Mutating a nanobody against a Clostridium helix-turn-helix regulator

The target was a helix-turn-helix transcriptional regulator from Clostridium, possibly a single domain of it.

Target sequence: MKERVNLADNLRMYRAKNRLSQRELASISGISHRTIVDAEKSIKHRLSFERVLKLAEALDITLETLIVEKF

Starting nanobody, numbered sequentially along the chain: QVQLVESGGGLVQAGGSLRLSCAASGRTSSVRSYGWFRQAQGKEREFVATIFMLSGSTYYTNSVKGRFTISRDDATNTVYLQMNSLKPEDTAIYYCAAKVSSTGGVNFGPEGYDYWGQGTQVTVSS

A model of the two together, with the target as the first chain:
């Protein structure tokens, strides 16, 4: 069984790497604190393309890096 | 290969305003974000503001929030820093910087930026 790293895992990992709180990431990205909390819990909300783009920019990573599942 | 030239610095009284300009040329289409930094005498260069090129989102260091505004004119490839309600502690050399590389992690420190201007002096008198 393959173990996957998903968007929620990538978001938590890269936010931690940058030493950002969820509130700090919200401030940098312009996305609400609640949206970031929900996205990191893998709650089944679809993030818009615009929001994913803002998160990738705020974390200084590529869109591919944020969204690609890894094993 | 991005060239950055700052202008608009000068001497201003406390409470006054200045607008800094950063003219960008070269391979500007590859720029991911522009930033403003400042360096006061005897201190390290510190982050002031950034603008992200894809989303247009902006971010500021706490000490300038509500007073400074970063913006960009796409037609002229010029980045601005509008500085209002200036204080003596805003006195510094202000640098424009451009990030073209993604390093797999955010860094608002100077080491996260690839190209730099020569700086423009801002002096705020009491």
């Amino acid at each position: 069984m393959k173990e996957r790293v998903n968007l929620a895992d990538n978001l938590r990992m890269y936010r931690a790497k940058n030493r950002l709180s969820q509130r700090e990431l919200a401030s940098i990205s312009g996305i609400s604190h609640r949206t970031i909390v929900d996205a990191e819990k893998s709650i089944k909300h679809r993030l818009s393309f615009e929001r994913v783009l803002k998160l990738a920019e705020a974390l200084d990573i590529t869109l591919e890096t944020l969204i690609v599942e890894k094993f | 290969q991005v060239q950055l030239v700052e202008s608009g610095g000068g001497l201003v009284q406390a409470g006054g305003s200045l607008r800094l300009s950063c003219a960008a040329s070269g391979r500007t289409s590859s720029v991911r974000s522009y930033g403003w930094f400042r360096q006061a005498q005897g201190k390290e260069r510190e982050f002031v503001a950034t603008i992200f090129m894809l989303s247009g989102s902006t971010y500021y260091t706490n000490s300038v929030k509500g007073r400074f505004t970063i913006s960009r004119d796409d037609a002229t490839n010029t980045v601005y820093l509008q500085m209002n309600s200036l204080k003596p502690e805003d006195t510094a050399i202000y640098y424009c910087a451009a990030k073209v590389s993604s390093t797999g992690g955010v860094n608002f420190g100077p080491e996260g930026y690839d190209y730099w201007g020569q700086g423009t002096q801002v002096t705020v008198s009491s």

All structures and binding effects described here were computed, not measured in a laboratory.

With L54Q+K99N, the complex was predicted to be much more loosely bound. The binder's Leu54, in CDR2, had rested against the target's helical Leu53 and Glu57, while Lys99, in CDR3, had formed a salt bridge with the target's Asp60. The variant had no reliable pose. Losing either the hydrophobic side chain or the charge could have been responsible, and the starting design remained the current lead.

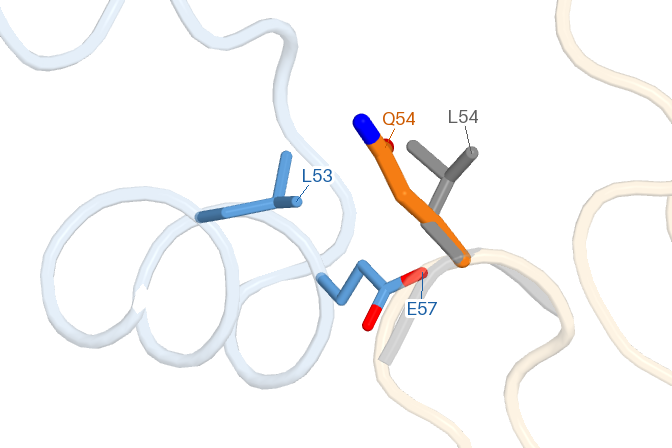
L54Q overlaid on the earlier pose near target Leu53 and Glu57, with the old side chain gray, the new one orange and target residues blue. Here and below, any dashes link polar atoms that lie close in one sampled model; some don't hold up in repeat predictions, and the text doesn't count them.

S102L improved predicted binding. Ser102, in CDR3, had hydrogen-bonded to the backbone of the target's Asp60, whereas leucine packed against both Asp60 and Ile61 in that loop. The added nonpolar contact apparently outweighed the loss of this bond and of a salt bridge between the binder's Arg32 and Asp60. This variant became the current lead.

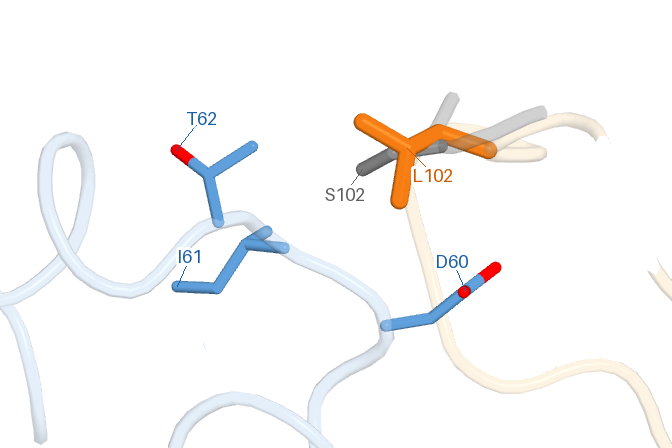
S102L beside target Asp60, Ile61 and Thr62.

G104H made the nanobody bind about the same in the model. Gly104, in CDR3, had only grazed the target's Asp60, and histidine merely brushed Lys17, Asp60 and Ile61. The ring seemed to find room but no firm partner, and it was not kept.

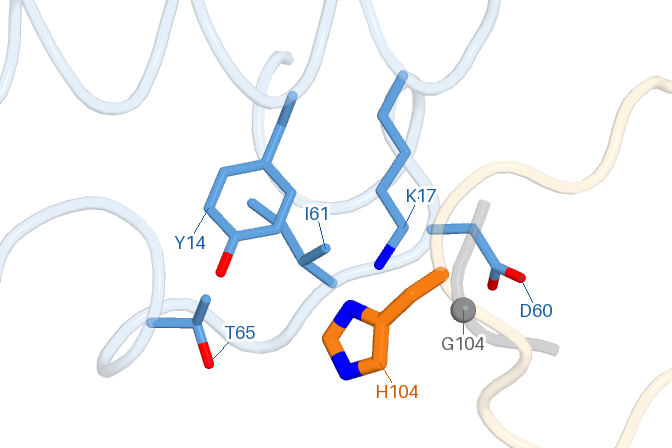
G104H with target Tyr14, Lys17, Asp60, Ile61 and Thr65.

For predicted binding, L54T was strongly detrimental. Leu54 had packed against the target's Leu53 and hydrogen-bonded to Glu57 through its backbone. With threonine, no dependable pose emerged. Branching close to the backbone may have disturbed that bond, and the mutation was dropped.

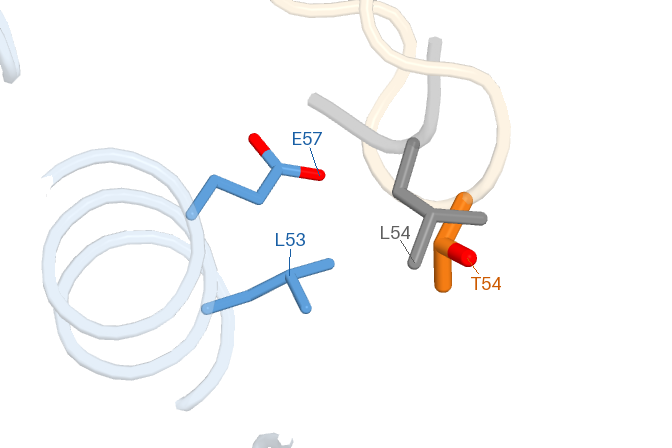
L54T beside target Leu53 and Glu57.

With F52E+G105N, the modelled complex seemed far more loosely bound. Phe52, in CDR2, had lain against the target's Ile28 and Glu57, and Gly105, in CDR3, had lightly touched Asn18, Leu59 and Asp60. The variant could not be placed with confidence and was discarded. A carboxylate beside Glu57 could have been repelled, though the asparagine may also have contributed.

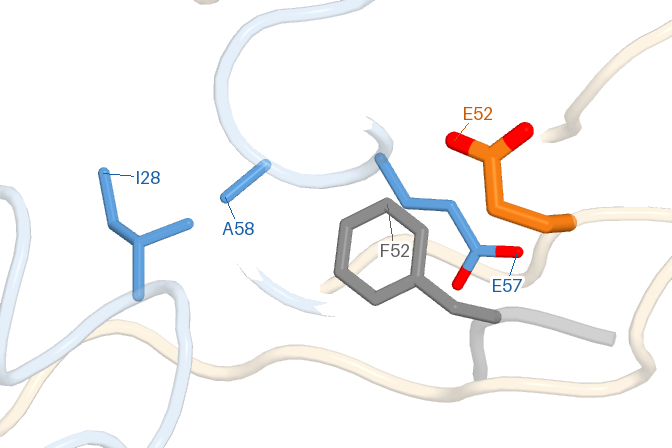
F52E near target Ile28, Glu57 and Ala58.

F52Y+L54G strengthened predicted binding. Tyr52 retained the ring's contact with the target's Glu57 but not with Ile28. Gly54 gave up the packing on Leu53 yet preserved the backbone hydrogen bond to Glu57, so a hydrophobic side chain was not essential there. These contacts did not explain the gain, and neither mutation could be credited alone. Both entered the current lead.

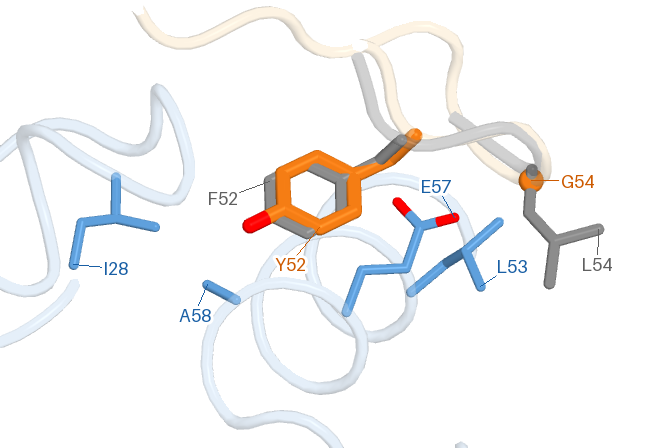
F52Y+L54G with target Ile28, Leu53, Glu57 and Ala58.

S101P made the nanobody a much poorer binder in the prediction. Ser101, in CDR3, had made only glancing contact with the target's Asp60, yet the proline variant had no trustworthy pose. Proline restricts the backbone and removes its amide hydrogen, which may have distorted the loop. Serine stayed.

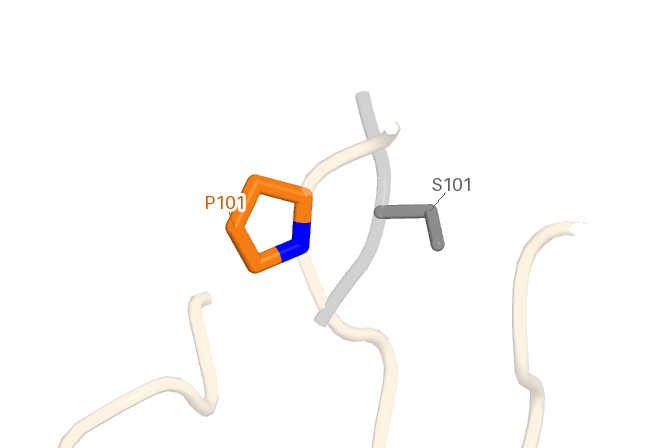
S101P overlaid on the earlier pose, with no target residue close enough to draw.

For computed binding, S55D+V106F was highly detrimental. Ser55, in CDR2, had sat against the target's Leu53 and Lys54 and hydrogen-bonded to Glu57 through both backbone and side chain. Val106, in CDR3, had packed on Asn18 and Leu59, with a backbone bond to Asn18. No convincing pose remained. Charge repulsion at Glu57 and crowding by the ring were both plausible, and neither mutation was kept.

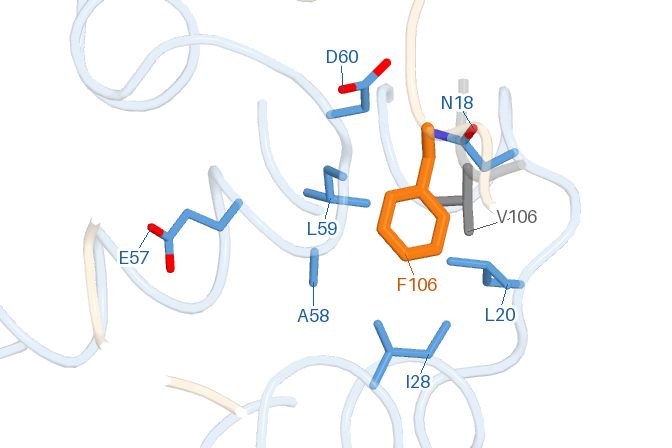
V106F overlaid on the earlier pose among target Asn18, Leu20, Ile28 and Glu57 through Asp60.

With G54K+F108Y, the complex was expected to be much more loosely bound. Gly54 had supplied its backbone bond to the target's Glu57, and Phe108, in CDR3, had packed on Ile28. The model could not settle on a pose. A long charged side chain at 54 or a hydroxyl near nonpolar Ile28 might have interfered. The current lead stood.

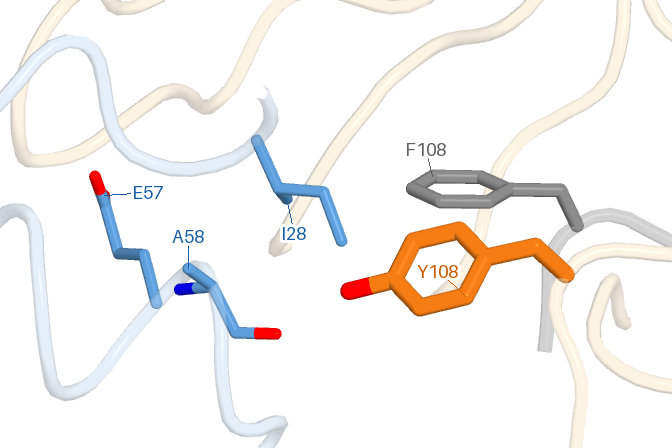
F108Y overlaid on the earlier pose near target Ile28, Glu57 and Ala58.

G105Y improved modelled binding. Where glycine had skimmed the target's Asn18, Leu59 and Asp60, tyrosine packed against helical Lys17, whose long aliphatic stem can support a ring. Elsewhere, the binder's Ser57 gained a hydrogen bond to the target's Ser29 backbone and contact with Lys54, and the backbone of the binder's Gly104 bonded to Asn18. The ring may thus have seated both loops better. This variant became the current lead.

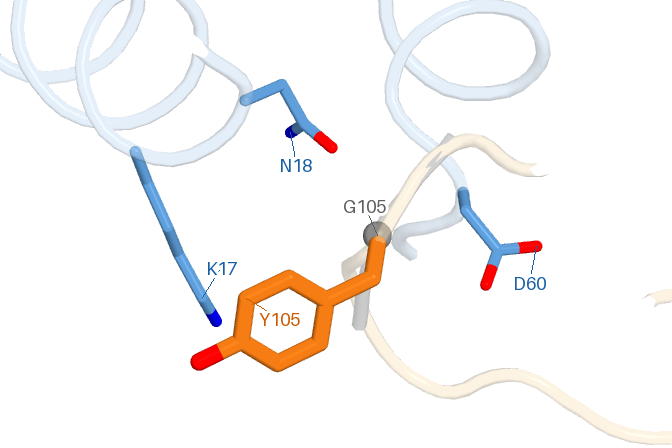
G105Y beside target Lys17, Asn18 and Asp60.

K99R+Y105S made the nanobody bind worse in the calculation. Arg99 maintained the salt bridge to the target's Asp60, but Ser105 lost the packing on Lys17 and only grazed Asn18, Leu59 and Asp60. The missing ring was the likelier cause, although the mutations were not separated. Both were rejected.

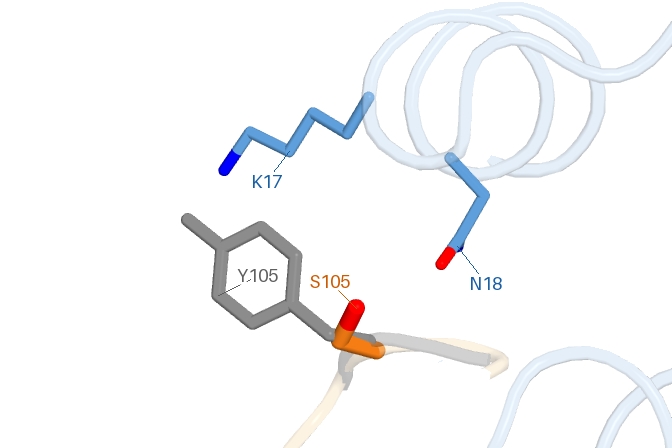
Y105S near target Lys17 and Asn18.

For predicted binding, S101L was roughly neutral. Leucine, like serine, scarcely reached the target's Asp60. Its tolerance suggested that proline's earlier effect came from the backbone rather than from losing the hydroxyl. The current lead was unchanged.

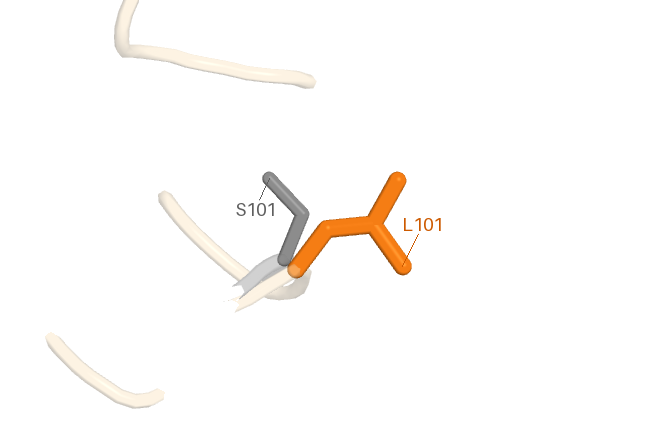
S101L, with no target residue near enough to show.

With Y52R+Y59L, the predicted complex seemed far more loosely bound. These CDR2 tyrosines had covered the target's helices, Tyr52 at Glu57 and Tyr59 at Ser27 and Ile28. The variant lacked a credible pose, even though arginine might in principle pair with Glu57. Flat rings perhaps suited this surface better, and both tyrosines stayed.

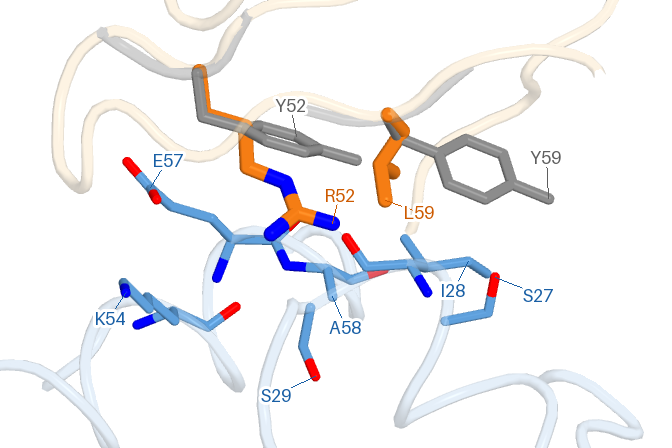
Y52R+Y59L overlaid on the earlier pose with target Ser27, Ile28, Ser29, Lys54, Glu57 and Ala58.

V106F alone greatly weakened predicted binding. Phenylalanine kept the backbone bond and packing with the target's Asn18 but traded Leu59 for Ile28. The binder's Ser57 also lost its hold on Ser29 and Lys54, suggesting that the bulkier residue shifted the nanobody. This could have sufficed to explain the S55D+V106F result. Valine was retained.

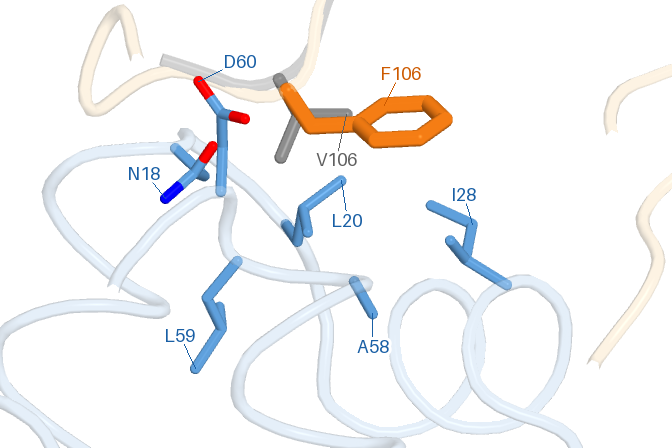
V106F among target Asn18, Leu20, Ile28, Ala58, Leu59 and Asp60.

F108N made the nanobody bind far worse in the model. Phe108 had covered the target's Ile28, whereas asparagine made no lasting contact, and the bond from the binder's Gly104 to Asn18 disappeared. A small polar group apparently could not replace the ring on this nonpolar patch, so it was not adopted.

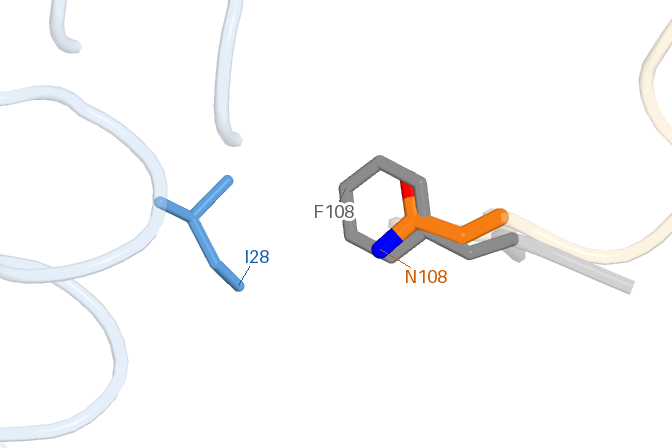
F108N near target Ile28.

For computed binding, Y52F was severely detrimental. Tyr52 had packed on the target's Glu57, and removing its hydroxyl left no reliable pose. Phenylalanine had been accommodated in earlier designs carrying Leu54, so the need for tyrosine may have depended on Gly54 or other changes since. The contacts showed no specific role for the hydroxyl. Tyrosine stayed.

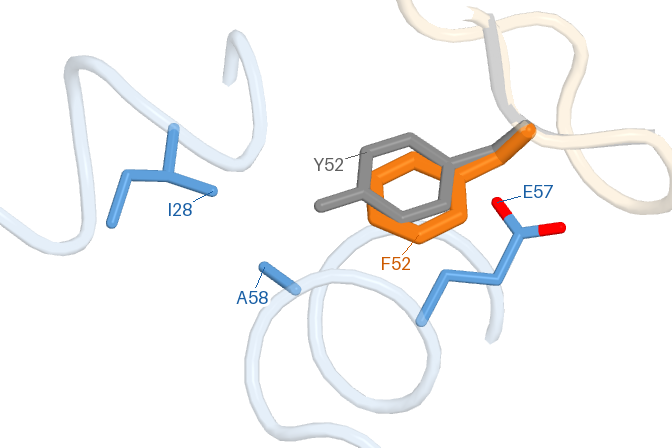
Y52F overlaid on the earlier pose near target Ile28, Glu57 and Ala58.

With Y59Q, the modelled complex seemed more loosely bound. Tyr59 had packed on the target's Ser27 and Ile28. Glutamine hydrogen-bonded to both backbones and still touched Ile28, but the bond from the binder's Ser57 to Ser29 was lost. The new polar contacts apparently did not compensate, and the mutation was set aside.

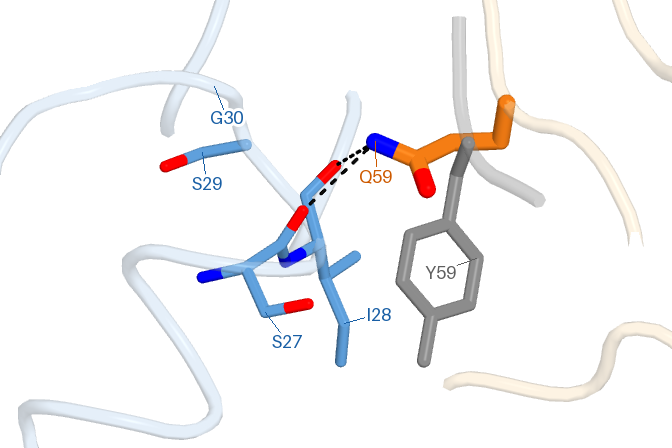
Y59Q beside target Ser27, Ile28, Ser29 and Gly30.

The best design overall carried F52Y+L54G+S102L+G105Y. It had a confidently modelled interface and was predicted to bind far better than the starting nanobody.

Final sequence: QVQLVESGGGLVQAGGSLRLSCAASGRTSSVRSYGWFRQAQGKEREFVATIYMGSGSTYYTNSVKGRFTISRDDATNTVYLQMNSLKPEDTAIYYCAAKVSLTGYVNFGPEGYDYWGQGTQVTVSS

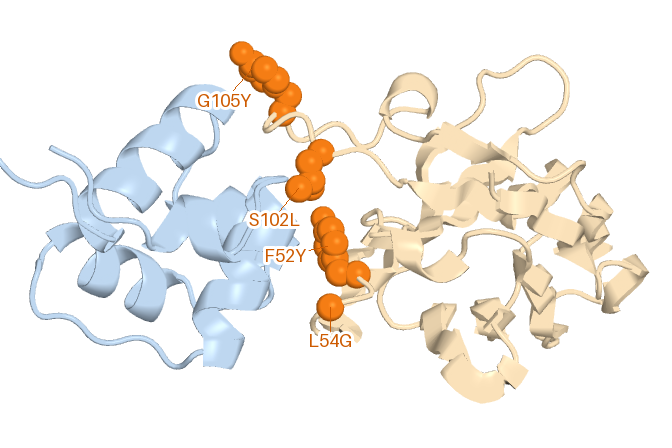
The final complex, with the target pale blue, the binder pale orange and side chains that differ from the start as orange spheres.

In CDR2, the predictions favored tyrosine at 52 together with glycine at 54, with Tyr52 packing on the target's Glu57 and Gly54 and Ser55 hydrogen-bonding to it. The binder's Ser57 reached the target's Ser29 and Lys54. Aromatic rings suited the target's Ile28, supplied by Tyr59 and, from CDR3, Phe108.

Elsewhere in CDR3, the preferred design engaged the target's Asp60 with a positive charge at 99 and hydrogen bonds from Thr103 and Gly104. It placed leucine at 102 against Asp60 and Ile61, tyrosine at 105 against Lys17, and a compact valine at 106 against Asn18 and Leu59. Leucine at 101 and histidine at 104 were tolerated without predicted gain.

The predictions argued against proline at 101, threonine at 54, a bulky ring at 106, polar replacements for the rings at 59 and 108, and removing the Tyr52 hydroxyl in the final background. Acidic residues near the target's Glu57 also looked unfavorable, but were tried only alongside other mutations.